A leucine closes the target sequence, offering a greasy side chain at the edge of a site built largely from strands and bordered by arginines. The target is 3-hydroxyacyl-CoA dehydrogenase from Micrococcales, and the binder is an 85-residue miniprotein. All structures and binding effects here are computed, not measured.

Target: MTNSSAAQRSSGNGPEPRGRPARCGAPDADSDFTYIRTSASELPDPERLLINLTRSVIEVLHGARDLEQLARWISEDVYQKLLMQTSIAARARMLKRQHPALPVVRIGRVHMQTPVDDVCEAVVMVQAGKARARAVAIRLEGIDRRWRATSIGVL

Starting binder: EKEYYKEIVEFLIDVAEDYLEENGIPPSVSKVILKQLKAFGEGLKKNPLSLVELLKMFKEGLEKFLESSGFKPKFEEEEEEEEEE

The two are predicted to dock like this:
Amino acid sequence: MTNSSAAQRSSGNGPEPRGRPARCGAPDADSDFTYIRTSASELPDPERLLINLTRSVIEVLHGARDLEQLARWISEDVYQKLLMQTSIAARARMLKRQHPALPVVRIGRVHMQTPVDDVCEAVVMVQAGKARARAVAIRLEGIDRRWRATSIGVL
Amino acid sequence: EKEYYKEIVEFLIDVAEDYLEENGIPPSVSKVILKQLKAFGEGLKKNPLSLVELLKMFKEGLEKFLESSGFKPKFEEEEEEEEEE
């Protein structure tokens, strides 16, 4: 529909717009020198990010959100863990003959701490649909002038 | 500050209780496990953990108490016992 025959020639190349160059920063090559710590005092209040991340993680685990949508806010290690968790959850749904569904996610209390200058940790209460209440713990680190989640646990 | 830590521990115990009920754990076993988890959380007051570590320790404790009671825990990341510490 949007990709008429002309689009092939104009974008031209090769890897098409899914473009690894747009990932930019070939971070694989420079990972050990790319990141600079940023103090929490120089960053915005993380509460909204914590709420949005919690909702998004629950939606990913229910099969209702693509994990790639979280990539810019989470570390590679967290990404790989969530990928595994998503696969396990999908298998469990298949065994129960259930399909992914977008749950109504209710965010409850957010408990936050700043254990060190450039870290915020939180435990967030969440409930998806009629499922049991769950706790999500998130560690945010100030890196390159933004918050990035470097640990996410779900109970 | 001490009050917030206590609230979080109590919340995690409530979450654990819901988990045990969802998995059909007998109430008599659940009561013992929850008592053990509460004692575990009280012991952490001497050396408070960060919130992420607290949740991790509660999850690990729940798993261990379930296994010692003859039940296999089922979390999305530990269903196959491939958990990375």
């Amino acid at each position: 529909m949007t990709n008429s025959s002309a689009a092939q020639r104009s974008s031209g190349n090769g890897p098409e717009p899914r473009g690894r160059p747009a990932r930019c920063g070939a971070p694989d090559a420079d990972s050990d020198f790319t990141y600079i710590r940023t103090s929490a005092s120089e960053l915005p209040d993380p509460e909204r990010l914590l709420i949005n991340l919690t909702r998004s993680v629950i939606e990913v685990l229910h099969g209702a959100r693509d994990l790639e949508q979280l990539a810019r806010w989470i570390s590679e290690d967290v990404y790989q863990k969530l990928l595994m968790q998503t696969s396990i959850a999908a298998r469990a749904r298949m065994l129960k003959r259930q399909h992914p569904a977008l749950p109504v996610v209710r965010i409850g209390r957010v408990h936050m701490q700043t254990p060190v200058d450039d870290v915020c940790e939180a435990v967030v209460m969440v409930q998806a649909g009629k499922a049991r209440a769950r706790a999500v713990a998130i560690r945010l680190e100030g890196i390159d002038r933004r918050w990035r989640a470097t640990s996410i646990g779900v109970l | 500050e001490k009050e917030y830590y206590k609230e979080i521990v109590e919340f995690l115990i409530d979450v654990a209780e819901d988990y045990l009920e969802e998995n059909g754990i007998p109430p008599s076993v659940s009561k013992v496990i929850l008592k053990q988890l509460k004692a575990f959380g009280e012991g952490l007051k001497k050396n408070p953990l960060s919130l992420v570590e607290l949740l991790k320790m509660f999850k690990e404790g729940l798993e261990k108490f379930l296994e010692s009671s003859g039940f296999k825990p089922k979390f999305e990341e530990e269903e196959e016992e491939e958990e990375e510490e």

Each variant carries one binder mutation and is compared with the template, the best design so far.

Q: Binder K59, in helix 3, packs against that terminal leucine, target L155, and hydrogen-bonds to the backbone of target V154. What does K59G do?

A: Predicted affinity decreases sharply. Glycine makes no lasting contact, and the binder docks differently. Losing the side chain probably removes an anchor, and glycine may also loosen the helix.

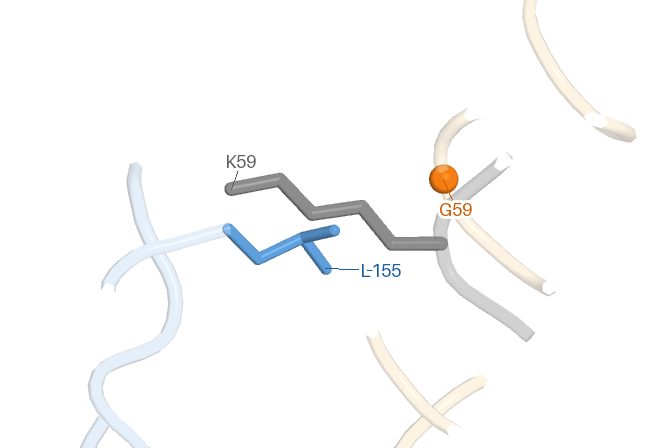
K59G near target L155, with the old binder laid onto the new pose, the old side chain gray, the new residue orange and the target blue. Only one of the repeated predictions is pictured each time, with dashes for its possible hydrogen bonds; the discussion ignores those that don't recur across predictions.

Q: Binder E76, in a loop, forms a salt bridge with target R134. How does E76A fare?

A: It is predicted to be deleterious. Alanine has no steady partner and the pose changes, suggesting that the acid helps tether this loop.

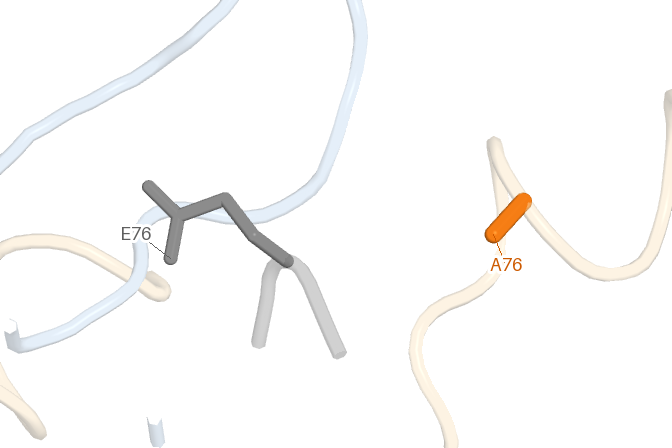
E76A, with the old binder laid onto the new pose and no target residue close enough to draw.

Q: What if binder K59, with its hold on target V154 and L155, is replaced through K59M?

A: Predicted affinity decreases. Methionine only grazes L155, in a different pose. Its length may explain why it costs less than glycine, but neither replaces lysine's hydrogen-bonding amine.

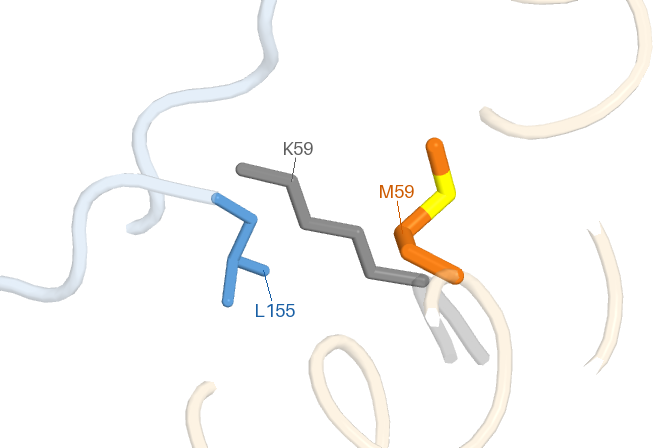
K59M near target L155, with the old binder laid onto the new pose.

Q: Binder E22, in helix 1, lies against target R132 and pairs with its charge. What follows from E22D?

A: The mutation is predicted to be strongly deleterious, and no reliable pose emerges. The charge is unchanged, so aspartate's shorter reach or poorer helix propensity may be responsible.

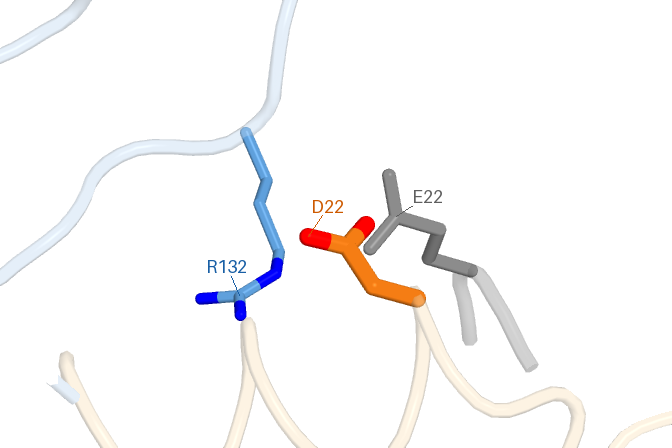
E22D beside target R132, with the variant laid onto the earlier pose.

Q: Binder V52, in helix 3, nestles against target E121, A137, I138 and R139, and its backbone hydrogen-bonds to E121. What about V52D?

A: Predicted affinity decreases steeply. The binder repositions, leaving aspartate brushing target R139 and S151. An acid probably suits neither this partly nonpolar patch nor the neighboring E121.

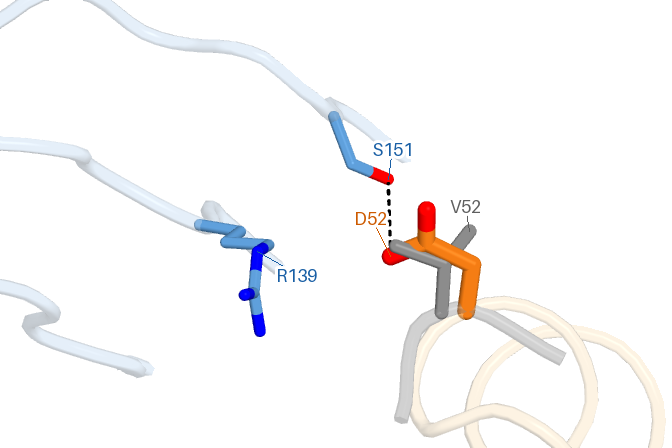
V52D near target R139 and S151, with the old binder laid onto the new pose.

Q: Binder F11, in helix 1, rests on target V123, M125 and A135. How does F11V compare?

A: It is predicted to be beneficial and becomes the template. Valine packs on target H111 and M125. Binder I8 now reaches target V123, binder L12 reaches target L155, and binder E22 adds a hydrogen bond to the target R132 backbone, though some other contacts lapse. The smaller side chain may let the helix settle better.

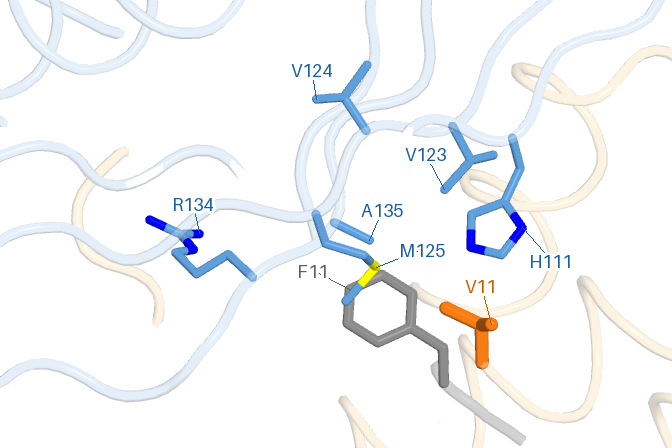
F11V among target H111, V123, M125 and A135.

Q: Binder Y4, early in helix 1, just skims target M112 and Q113. What does Y4Q bring?

A: Predicted affinity increases, and this mutation joins F11V in the template. Glutamine hydrogen-bonds to the M112 backbone, plausibly securing the end of the helix better than a loosely placed ring. Binder E76 also gains a salt bridge with target K96.

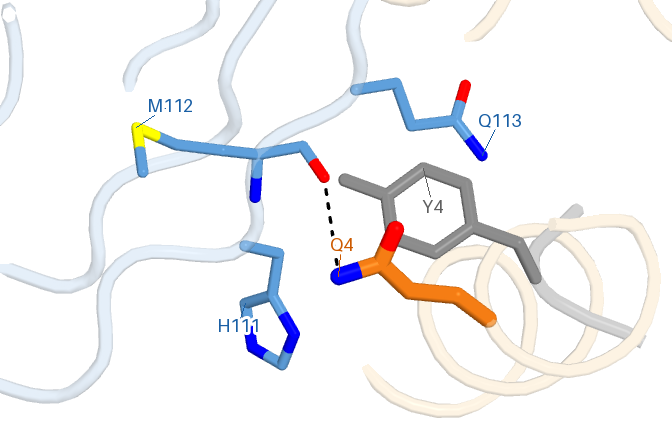
Y4Q beside target H111, M112 and Q113.

Q: Binder E22 now meets target R132 through packing, a salt bridge and a backbone hydrogen bond. What happens with E22H?

A: It is predicted to be neutral, so the template stays. Histidine keeps only the packing, while binder E76 trades target K96 for R132 and R134, perhaps compensating. Set beside E22D, this suggests that fit matters more than charge at position 22.

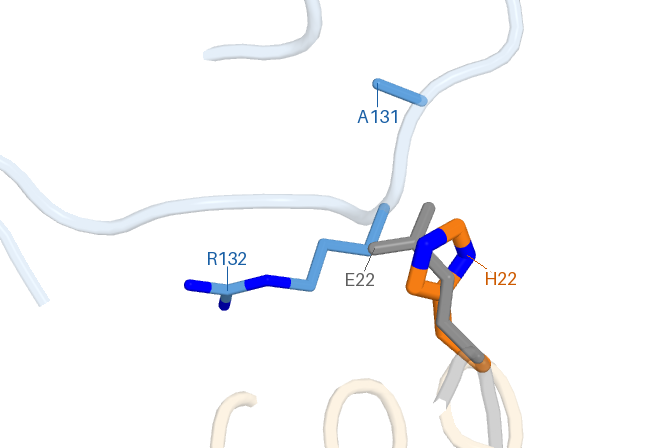
E22H next to target A131 and R132.

Q: Binder E77, in the loop, touches target Q85 and forms a salt bridge with target R134. What is the effect of E77Q?

A: Predicted affinity decreases. Glutamine still touches Q85, but the salt bridge disappears, as does the one between binder E76 and target K96. With size nearly unchanged, the lost charge is the likely cause.

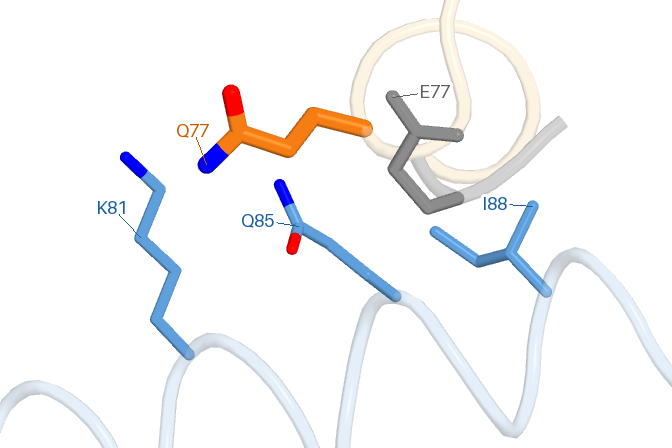
E77Q near target Q85 and I88, with the old binder laid onto the new pose.

Q: Binder V11 sits on target M125. How does V11Y turn out?

A: It is predicted to be deleterious. Tyrosine contacts target M125, A133, R134 and A135 and hydrogen-bonds to the V126 and R134 backbones. Yet binder L12 leaves target L155, and binder E22 loses its backbone bond to target R132. Like phenylalanine, the ring may prop the helix out of its preferred position.

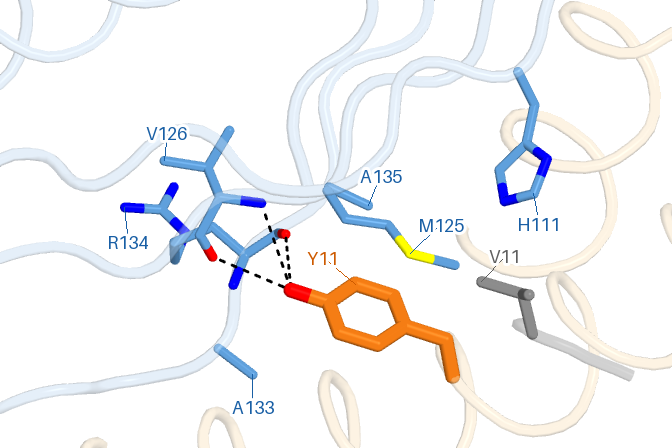
V11Y among target M125, V126, A133, R134 and A135.

Q: Binder Y19, in helix 1, leans on target R132. What about Y19I?

A: Predicted affinity decreases. Isoleucine touches both R132 and L155 of the target, but binder L12 and F75 lose L155. A flat ring may partner arginine better, while the branched replacement may disturb its neighbors.

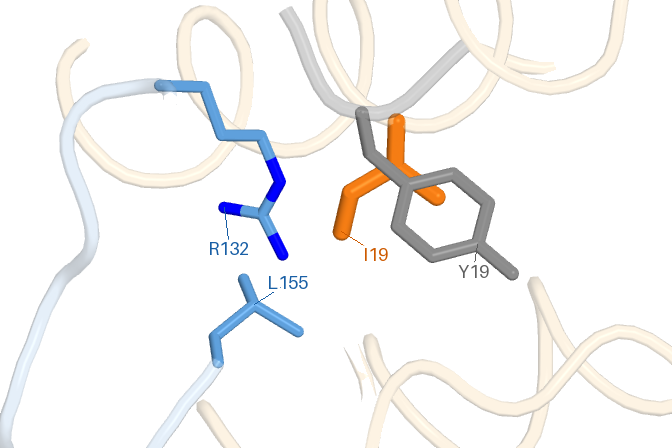
Y19I with target R132 and L155.

Q: Binder V15, midway along helix 1, packs against target L155. What does V15A do?

A: It is predicted to be highly deleterious. Alanine scarcely reaches target L155 or R132, the pose shifts, and binder Q4 and Y19 lose their target contacts. Valine's extra bulk probably fills a space that keeps the helix in register.

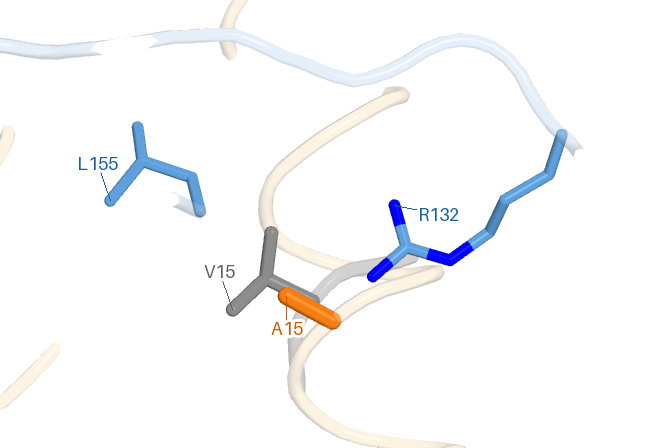
V15A near target R132 and L155, with the old binder laid onto the new pose.

Q: Binder F75, in the loop, also lies against target L155. How does F75N fare?

A: Predicted affinity decreases. Asparagine makes only a glancing contact with target K96, and binder L12 also loses L155. A small polar group is probably poor cover for the leucine.

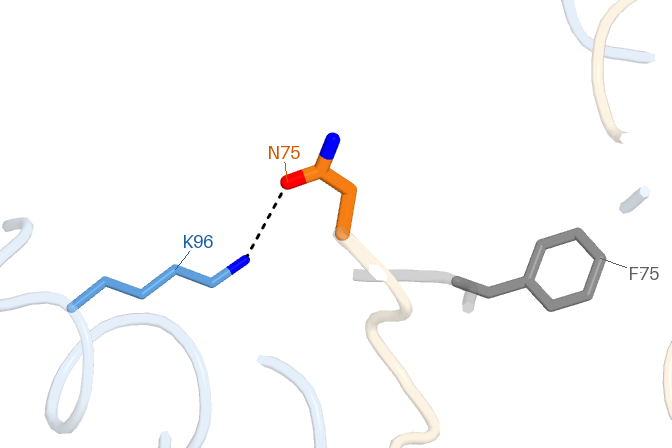
F75N near target K96, with the old binder laid onto the new pose.

Q: Binder D18, in helix 1, lightly touches target R132 and A133. What follows from D18R?

A: It is predicted to be deleterious. The new arginine packs against R132, but binder E22 loses its backbone bond there, and binder L12 loses target L155. Adjacent positive charges may outweigh the added packing.

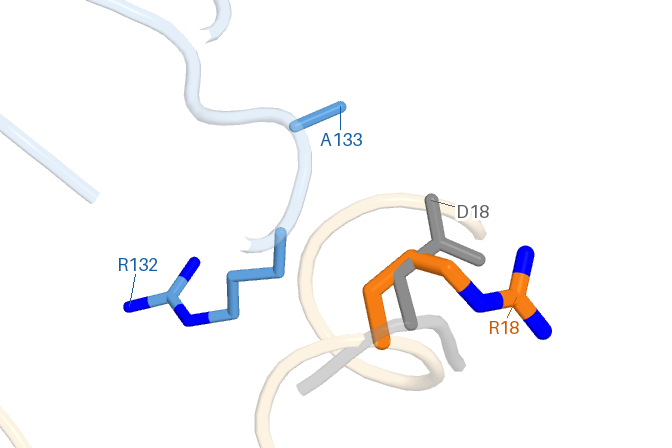
D18R beside target R132 and A133.

Q: Binder E78, in the loop, brushes target Q85 and I88. What is the effect of E78D?

A: It is predicted to be neutral and is not kept. Aspartate makes the same faint contacts, although binder E79 slips off target I88. This peripheral position seems to accept either acid.

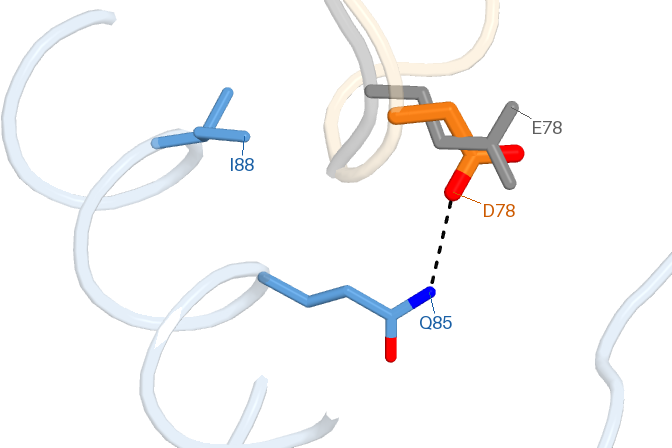
E78D near target Q85 and I88.

Q: Binder F58, in helix 3, presses on target L155. What happens with F58N?

A: Predicted affinity decreases greatly, and the binder cannot be placed with confidence. Losing the ring may both uncover L155 and weaken the binder's own core.

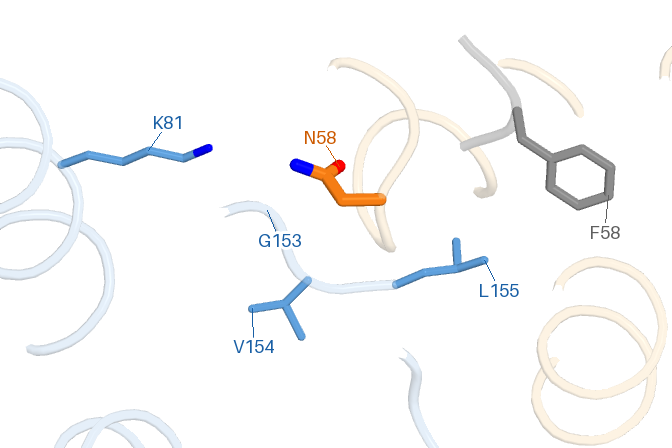
F58N near target G153, V154 and L155, with the variant laid onto the earlier pose.

The best design overall carries F11V and Y4Q. It is predicted to bind far better than the start, with a confidently modelled interface.

Final binder: EKEQYKEIVEVLIDVAEDYLEENGIPPSVSKVILKQLKAFGEGLKKNPLSLVELLKMFKEGLEKFLESSGFKPKFEEEEEEEEEE

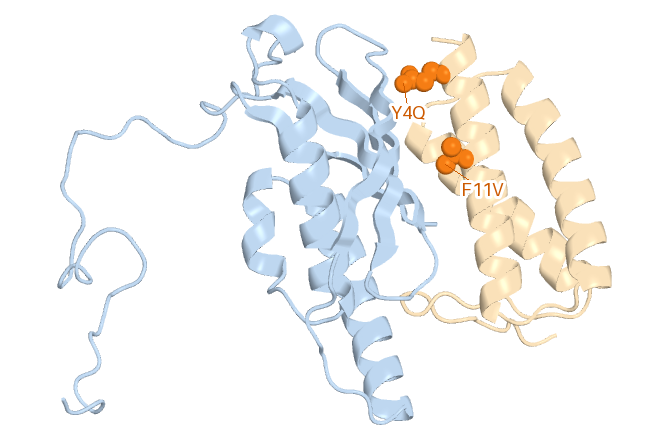
The final complex, with the target pale blue, the binder pale orange and the mutated side chains as orange spheres.

The predictions favor a nonpolar cradle around target L155, supplied by binder L12, V15, L55, F58 and F75, with binder K59 hydrogen-bonding to the target V154 backbone. Across the target's strands, they favor nonpolar V52 and a compact valine at binder position 11, while glutamine at position 4 bonds to the target M112 backbone. Binder I8 and L51 also pack on these strands, though neither they nor L12 and L55 were varied.

At the basic rim, the predictions favor binder Y19 and either glutamate or histidine at position 22 against target R132, with acids at binder 76 and 77 for target K96 and R134. They disfavor shrinking binder 15 or 59, asparagine at 58 or 75, an aromatic ring at 11, aspartate at 22 or 52, and arginine at 18. A side chain that gains contacts can still lower predicted affinity, apparently when its neighbors lose theirs.